# Nanobody substitutions against a Shewanella avidin

The target is an avidin/streptavidin-family protein from Shewanella denitrificans.

Target sequence: MAMAQELTAMSAWVNQDGSTLYINSINAQGELTGSYINRAAGFACQNSPYPVNGWVFGTAISFSTKWLNSVESCNSITSWSGFYINTGGQGKISTLWQLVVNGSSSPSQILKGQDVFSQTSA

Starting nanobody, with both chains numbered sequentially: EVQLVESGGGLVQAGGSLRLSCVASGIDIDNETLAWYRQPPGNERDWVATIIFEFASYADSVKGRFTVSRDNAKNTLYLQMNSLEPEDTATYYCWDLSFDIWGQGTLVTVSS

The two are predicted to dock like this:
Amino acid sequence: MAMAQELTAMSAWVNQDGSTLYINSINAQGELTGSYINRAAGFACQNSPYPVNGWVFGTAISFSTKWLNSVESCNSITSWSGFYINTGGQGKISTLWQLVVNGSSSPSQILKGQDVFSQTSA
Amino acid sequence: EVQLVESGGGLVQAGGSLRLSCVASGIDIDNETLAWYRQPPGNERDWVATIIFEFASYADSVKGRFTVSRDNAKNTLYLQMNSLEPEDTATYYCWDLSFDIWGQGTLVTVSS
């Protein structure tokens, strides 16, 4: 039987904007660590990796990055919540995300969108 | 103390090749996210390449000419630079994401 591919460590995922999520590890408790490289137009903090932490529970996934490293700070946090599916041998992570800039004081200042990631190979 | 030390820079003719090394100490580079950046004279630091596990990514300007790799046994990151152009002239730095540290850089000068 064709196996639905699980979310696995040491994997890379490219979204519609060319941004890449790297899942470095998933431990026995489902804790995820990784890296994120932003390529989306209109947002700074591009091309350098940022650290990612999150959770995997079956096909459910969430992860976040703080947009701070010594290359560039964008004074914000993005969180993605979504799910993994495999259709016809193509794995995807479909997400909704929210971005909060430091100093926000109203939910209306929370930015949001959708990212769809497709698994890539080395 | 975590340190990164680059070496292998120098003067090279256009079309030539160089291999840069970045030796890490105080950390194991297994499972680290590592990158090469470069700073052309009088300009800002630009991303060149990132490596994590077996996955490598490259800036468009170097894709097909540069290869990033690592040797975990030697705790060393490499950048193989082929088909060098004068526009590749820069100080090259290696960077580790987890510790957010940089090496001191190695100068590459490509003459026409």
């Amino acid at each position: 039987m064709a196996m639905a591919q699980e979310l696995t460590a040491m994997s890379a995922w490219v979204n519609q904007d060319g941004s890449t999520l790297y899942i470095n590890s998933i431990n026995a408790q489902g804790e995820l660590t990784g890296s994120y490289i932003n390529r989306a137009a209109g947002f700074a903090c591009q091309n350098s990796p940022y650290p990612v932490n999150g959770w995997v529970f079956g096909t459910a996934i969430s992860f976040s990055t703080k947009w701070l490293n010594s290359v560039e700070s964008c004074n914000s946090i993005t969180s993605w919540s979504g799910f993994y599916i495999n259709t016809g041998g193509q794995g995807k992570i479909s997400t909704l995300w929210q971005l909060v800039v430091n100093g926000s004081s109203s939910p209306s200042q929370i930015l949001k969108g959708q990212d769809v990631f497709s698994q890539t190979s080395a | 103390e975590v340190q990164l030390v680059e070496s292998g820079g120098g003067l090279v003719q256009a079309g030539g090749s160089l291999r840069l090394s970045c030796v890490a100490s105080g950390i194991d580079i297994d499972n680290e996210t590592l990158a090469w950046y470069r700073q052309p004279p009088g300009n800002e630091r630009d991303w060149v390449a990132t490596i994590i596990f077996e996955f490598a990514s490259y800036a468009d300007s170097v894709k097909g000419r540069f290869t990033v790799s690592r040797d975990n046994a030697k705790n060393t990151l490499y950048l193989q630079m082929n088909s060098l152009e004068p526009e590749d002239t820069a100080t090259y730095y290696c960077w580790d994401l987890s510790f957010d540290i940089w090496g001191q850089g190695t100068l590459v000068t490509v003459s026409s």

All structures, and all gains, losses or ties in binding, are computed rather than measured.

## L97G

Substituting L97G in the binder's CDR3 is predicted to weaken binding relative to the starting design. L97 rests against the target's P49, Y50 and P51, a run of ring-shaped side chains that suits a nonpolar partner. Glycine has no side chain to offer them, which probably explains the loss, although the variant cannot be placed reliably on the target.

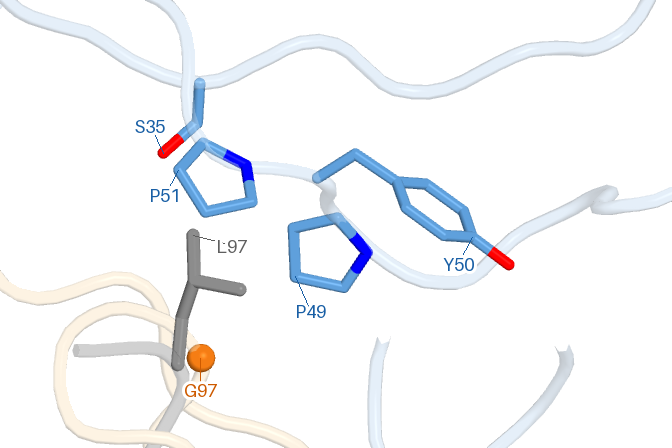
L97G, with the old side chain in gray, the new residue in orange and target residues S35, P49, Y50 and P51 in blue. Dashes in these pictures mark polar contacts in a single prediction; only those that persist from model to model count as bonds in the text.

## T33I

In CDR1, T33I is predicted to weaken binding. T33 hydrogen-bonds to target S35 and lies against both S35 and P49. Isoleucine trades the hydroxyl for a larger hydrocarbon group, so a lost bond or crowding is plausible, but the model is too uncertain to show either.

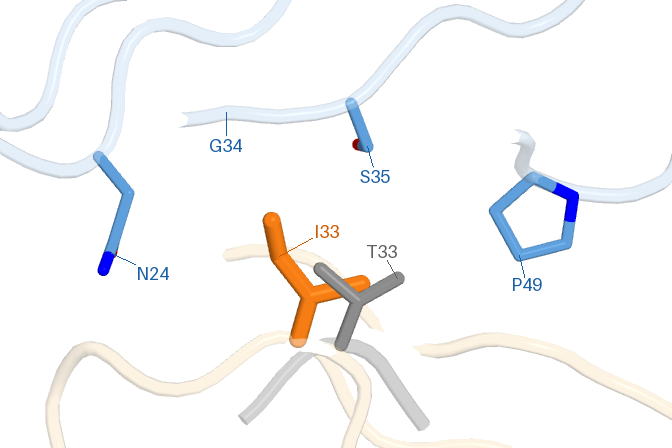
T33I beside target residues N24, G34, S35 and P49.

## E54M

The design with E54M, in CDR2, is predicted to bind more weakly. E54 only grazes target A122, and the methionine variant has no dependable bound structure. The contacts do not explain this result.

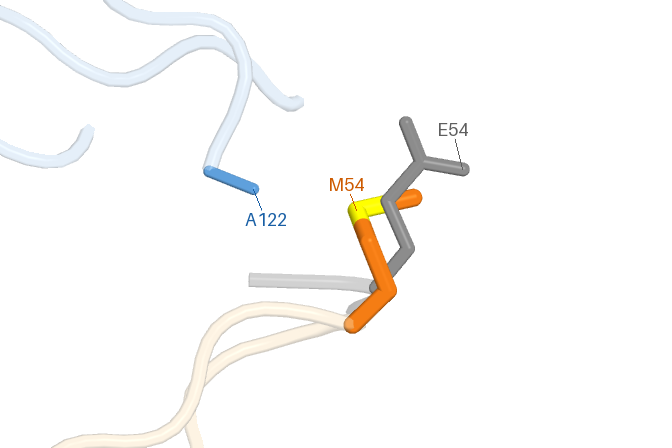
E54M with target residue A122.

## I52V

The CDR2 substitution I52V is predicted to strengthen binding, making this the best design so far. Valine keeps isoleucine's contact with the ring of target Y22, while binder F55 loses contact with target S11. The shorter side chain may fit more easily against the target's strands while staying nonpolar, though no new contact accounts for the gain. V52 is carried forward.

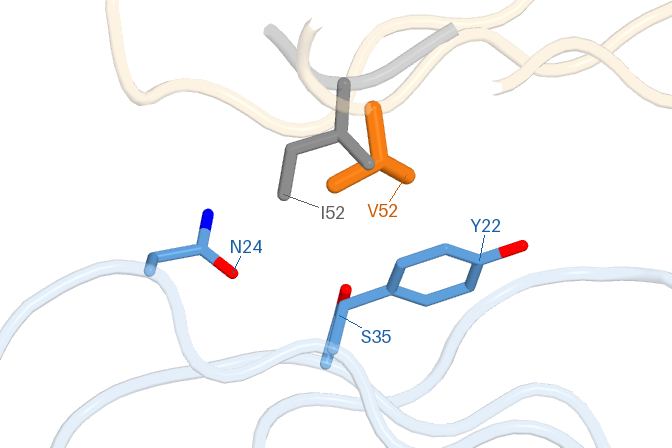
I52V near Y22, N24 and S35 of the target.

## V52T

At the same position, V52T is predicted to weaken binding compared with the I52V design. Threonine has nearly the shape of valine but replaces a methyl with a hydroxyl. No trustworthy structure emerges, but the similar size suggests that the contact with target Y22 favors a nonpolar surface.

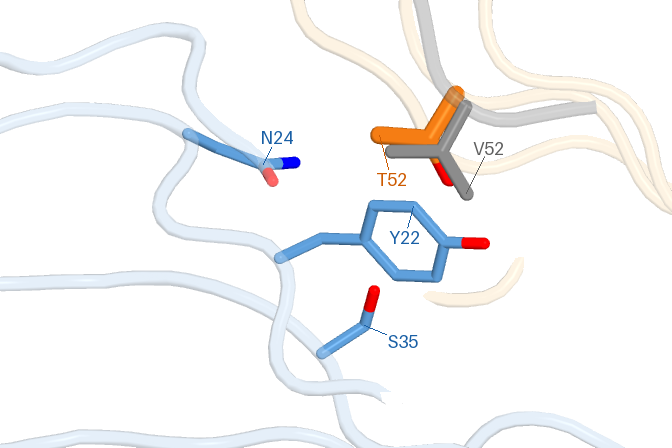
V52T with the target's Y22, N24 and S35.

## F53S

Weaker binding is predicted for F53S in CDR2. In the best design so far, the F53 ring lies across target strand residues M10, I23 and N24. Serine is probably too small and polar to cover that patch, though how this design would sit is unresolved.

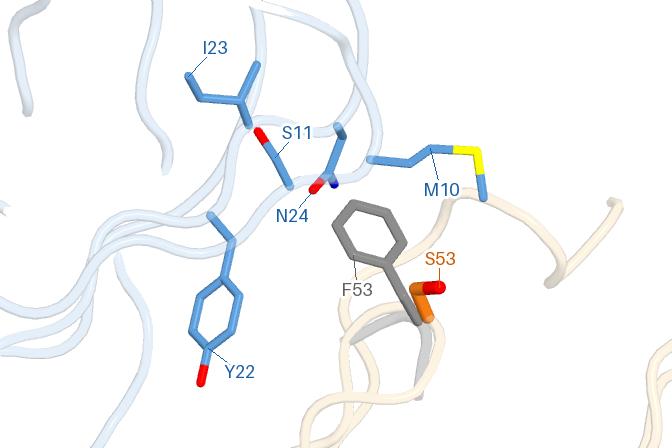
F53S and target residues M10, S11, Y22, I23 and N24.

## T33I with V52

Made on the design carrying V52, T33I is predicted to weaken binding greatly. Here too, T33 hydrogen-bonds to target S35 and touches target P49, and the isoleucine variant has no credible placement. The losses on both backgrounds suggest that this CDR1 site suits a small polar side chain better than a bulkier nonpolar one.

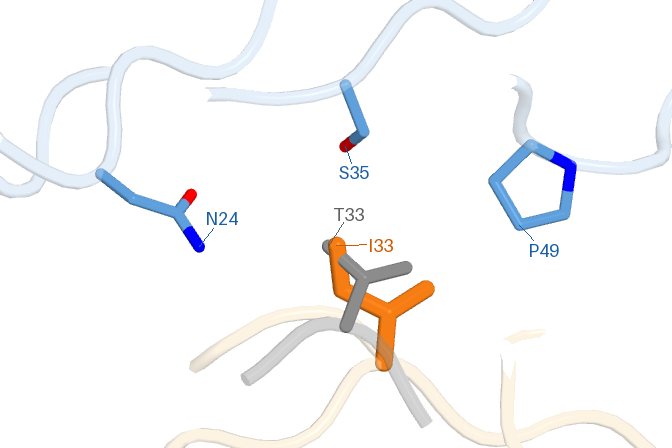
T33I near the target's N24, S35 and P49.

## F55E

F55E, in CDR2, is predicted to weaken binding. F55 contacts the target's A12 and Y22 along with T120, S121 and A122 at the end of the target chain. The glutamate cannot be located with confidence, but a charged group is presumably a poor replacement for a broad ring against alanine and tyrosine.

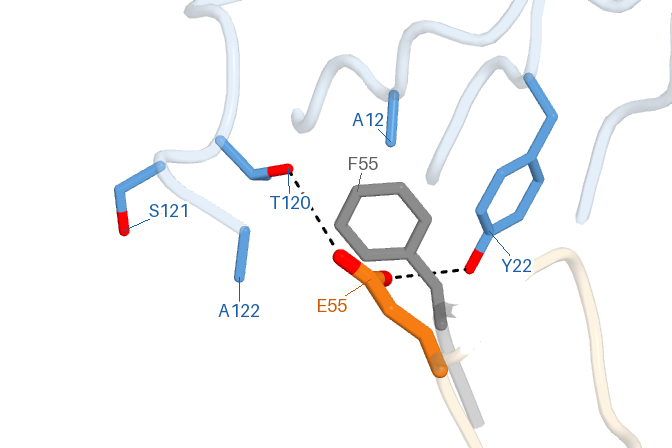
F55E among target residues A12, Y22, T120, S121 and A122.

## S57F

With S57F in CDR2, predicted binding is much weaker. S57 only brushes target I37 and R39, so there is little direct contact to lose. More likely the large, rigid ring does not fit here, an inference that lacks a reliable model of the variant.

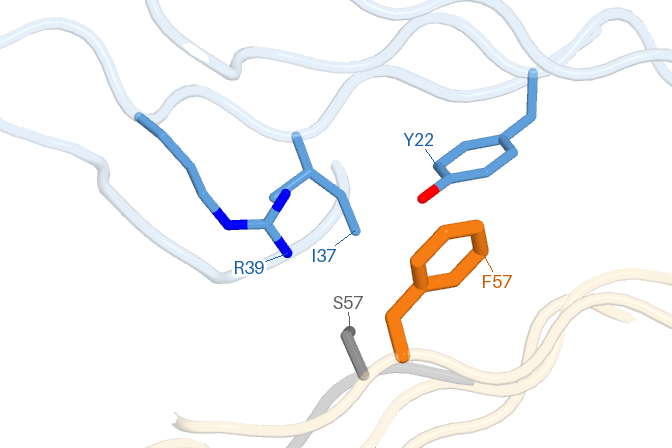
S57F beside the target's Y22, I37 and R39.

## N31V

The CDR1 substitution N31V leaves predicted binding about the same and is not kept. N31 hydrogen-bonds to target N24 through its own backbone, and V31 does likewise. A main-chain bond does not need the asparagine amide, which probably explains the tolerance.

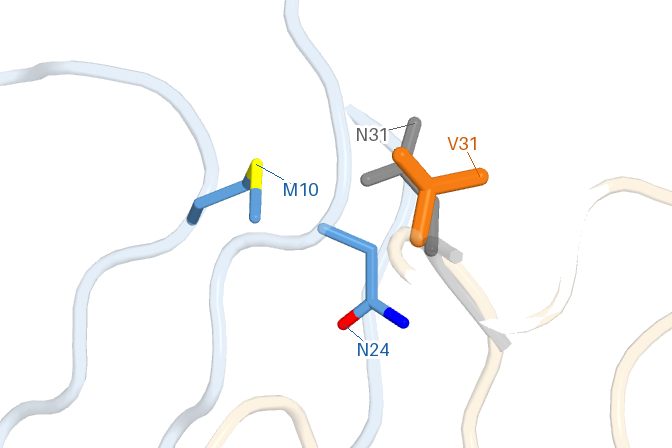
N31V with target residues M10 and N24.

## F55V

In CDR2, F55V is predicted to weaken binding sharply. The F55 ring reaches target A12, Y22 and T120 through A122, a span that short, branched valine is unlikely to cover. The bound arrangement is uncertain, but the result suggests that nonpolar character alone is not enough here.

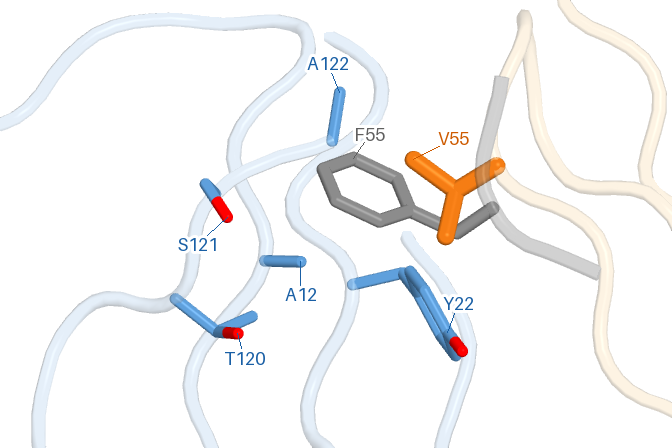
F55V near A12, Y22, T120, S121 and A122 of the target.

## N31L

N31L in CDR1 is predicted to leave binding essentially unchanged. Leucine preserves the backbone hydrogen bond to target N24 and adds a nonpolar contact with target M10. That addition brings no evident benefit, and the best design so far keeps N31.

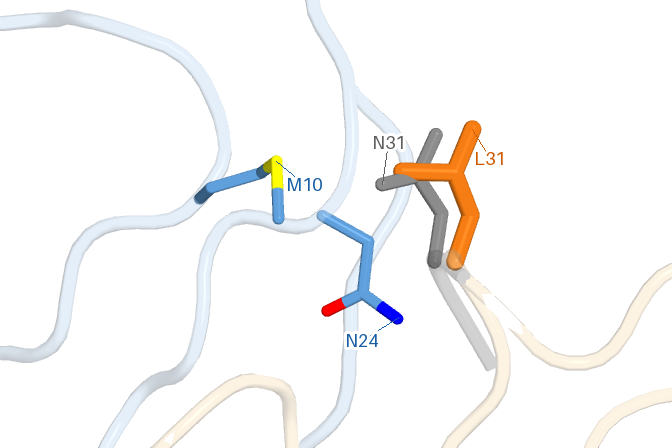
N31L beside the target's M10 and N24.

## S57I

The design with S57I in CDR2 is predicted to bind about as well as the best design so far. Where serine skims target I37 and R39, isoleucine leans on target Y22. Binder F53 also gains contact with Y22, while binder L97 loses touch with target S35. These changes may offset one another, and the substitution is not kept.

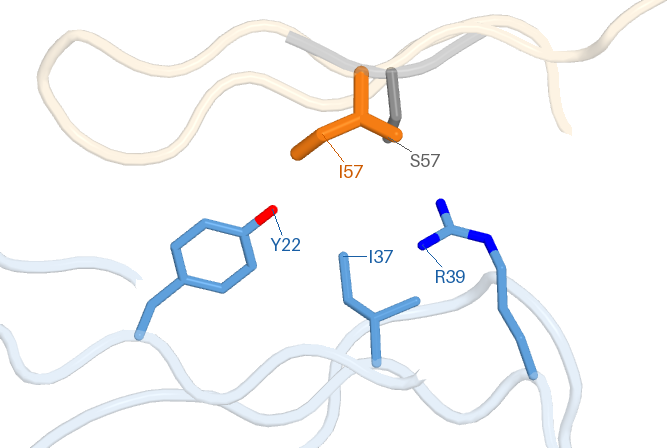
S57I with target residues Y22, I37 and R39.

## D100E

Predicted binding holds roughly steady with D100E in CDR3. D100 hydrogen-bonds to the backbone and side chain of target S70. The longer glutamate keeps the bond to the S70 backbone, gives up the one to its side chain and meets target N69, which may compensate. D100 stays.

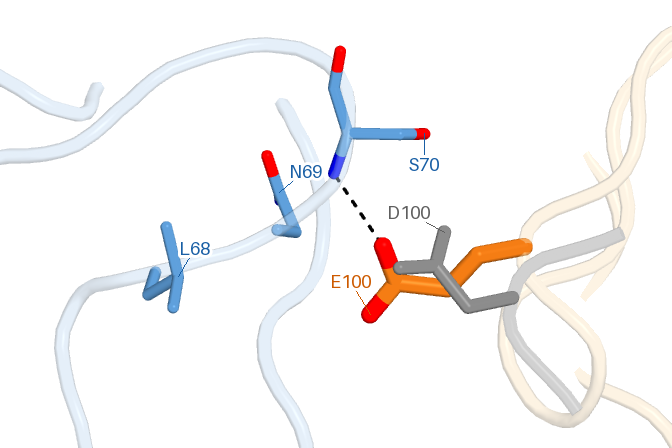
D100E alongside target residues L68, N69 and S70.

## E54Y

E54Y, in CDR2, makes no appreciable difference to predicted binding and is not kept. E54 touches target A122 in the best design so far, whereas tyrosine just reaches target M10, and binder L97 loses contact with target S35. Glutamate thus appears dispensable, so removal of its charge is unlikely to explain the E54M result by itself.

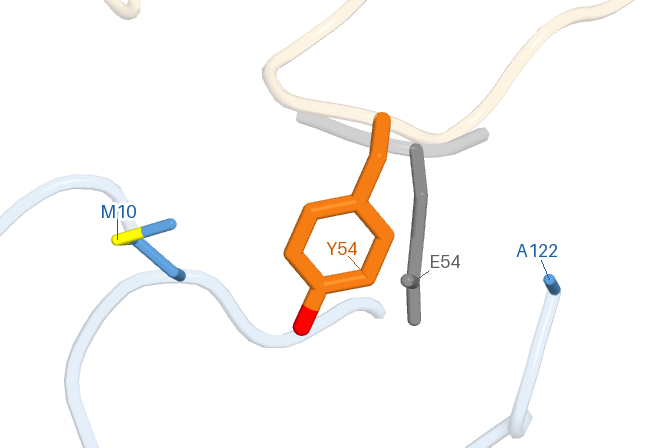
E54Y with the target's M10 and A122.

## S57D

S57D in CDR2 is predicted to strengthen binding. Aspartate turns serine's marginal contact with target R39 into a salt bridge, and binder F55 regains contact with target S11. Since isoleucine is neutral here and phenylalanine very costly, the benefit probably comes from a compact, negatively charged group beside the arginine. The best design so far now carries V52 and D57.

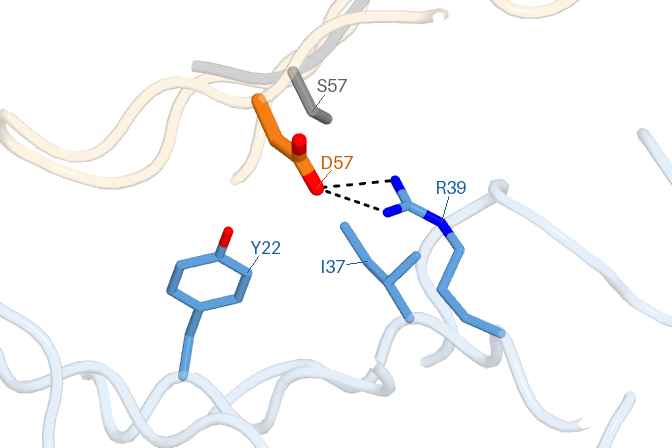
S57D near Y22, I37 and R39 of the target.

## F55L

On the design with V52 and D57, the CDR2 substitution F55L is predicted to weaken binding. Leucine still reaches target Y22 and A122 but loses the ring's contacts with S11, A12 and S121. CDR1 is affected too: binder N31 loses its backbone bond to target N24, and binder T33 loses its bond and packing with target S35. Together with F55E and F55V, this suggests that the broad aromatic ring helps seat the binder.

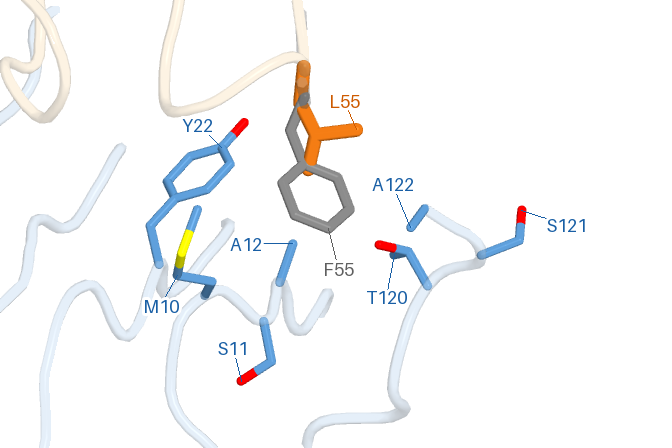
F55L among target residues M10 to A12, Y22 and T120 to A122.

## D100E with V52 and D57

With D57 present, D100E is predicted to weaken binding. Glutamate keeps the CDR3 contact with target N69, but aspartate's hydrogen bonds to the backbone and side chain of target S70 give way to a bond from the binder's own backbone. The earlier, neutral D100E design still bonds to S70 through its side chain, so losing that link may explain the difference.

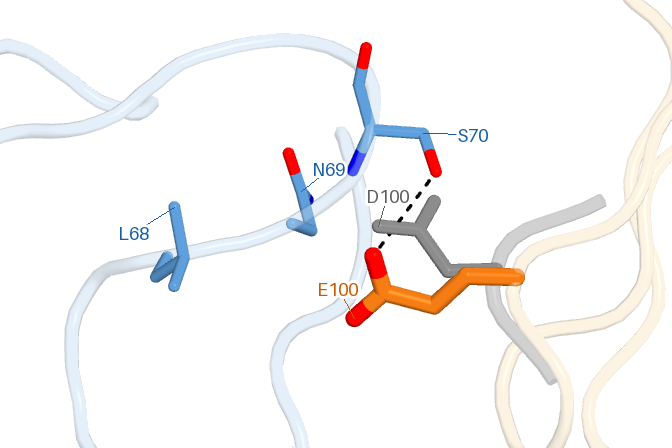
D100E beside the target's L68, N69 and S70.

## L97M

In CDR3, L97M is predicted to strengthen binding greatly, and it is kept. Methionine contacts the same target residues as leucine: S35, P49, Y50 and P51. Elsewhere, binder W95 gains contact with target V71, while binder N31 loses its backbone bond to target N24 and binder T33 no longer packs against target S35. The flexible, unbranched side chain may mold more closely to the proline-rich surface, but the contacts alone do not explain the size of the gain.

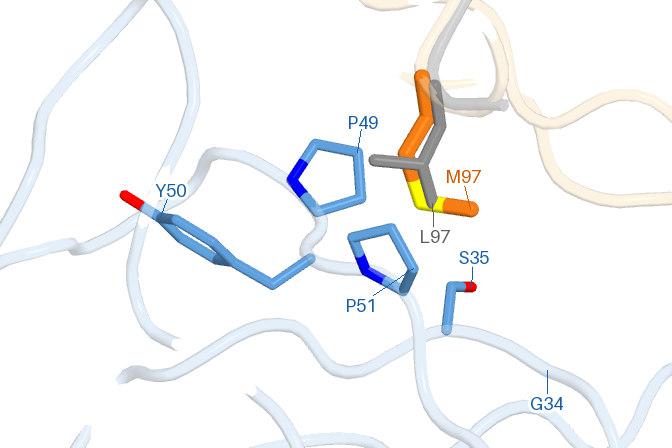
L97M with target residues G34, S35, P49, Y50 and P51.

## I52V, S57D and L97M together

The best design overall combines I52V, S57D and L97M. It is predicted to bind far more strongly than the starting nanobody, and its interface is modelled with confidence.

Final sequence: EVQLVESGGGLVQAGGSLRLSCVASGIDIDNETLAWYRQPPGNERDWVATIVFEFADYADSVKGRFTVSRDNAKNTLYLQMNSLEPEDTATYYCWDMSFDIWGQGTLVTVSS

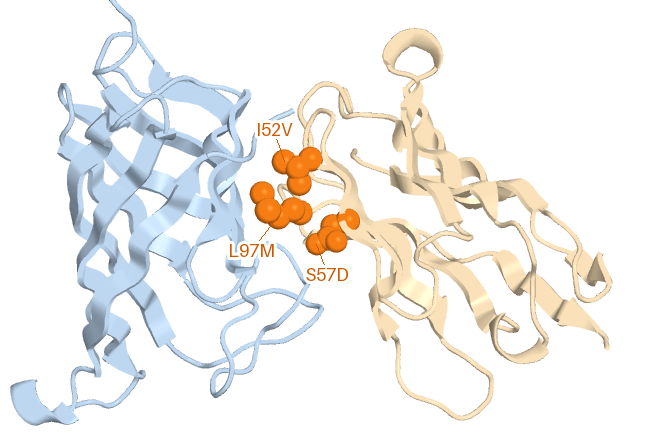
The whole final complex, with the target in pale blue, the binder in pale orange and side chains that differ from the start as orange spheres.

## What the predictions favor against this target

In CDR3, the predictions favor a long, flexible, nonpolar side chain at position 97, lying over target S35 and P49 to P51. Methionine is preferred to leucine, and leucine to glycine. At binder position 100, aspartate is the safer hydrogen-bonding partner for target S70, since glutamate is neutral on one background and costly on another.

In CDR2, they favor a compact nonpolar valine at 52 against target Y22, and aspartate at 57 to pair with target R39. Phenylalanine is preferred at both 53 and 55, the former covering target M10, I23 and N24 and the latter target A12 and Y22. In CDR1, threonine is preferred to isoleucine at 33, though the final model retains only its contact with target P49.

Other binder residues contribute contacts but are never varied, so their preferences are unknown. Y37, W95 and W102 meet the target's N69 to V71 loop, W47 meets target N47, and T50 meets target I37.

The predictions argue against replacing the rings at binder positions 53 and 55 with smaller or polar groups, adding a hydroxyl at 52, or placing isoleucine at 33, methionine at 54 or phenylalanine at 57. Valine or leucine at 31, tyrosine at 54 and isoleucine in place of S57 are tolerated but bring no predicted gain.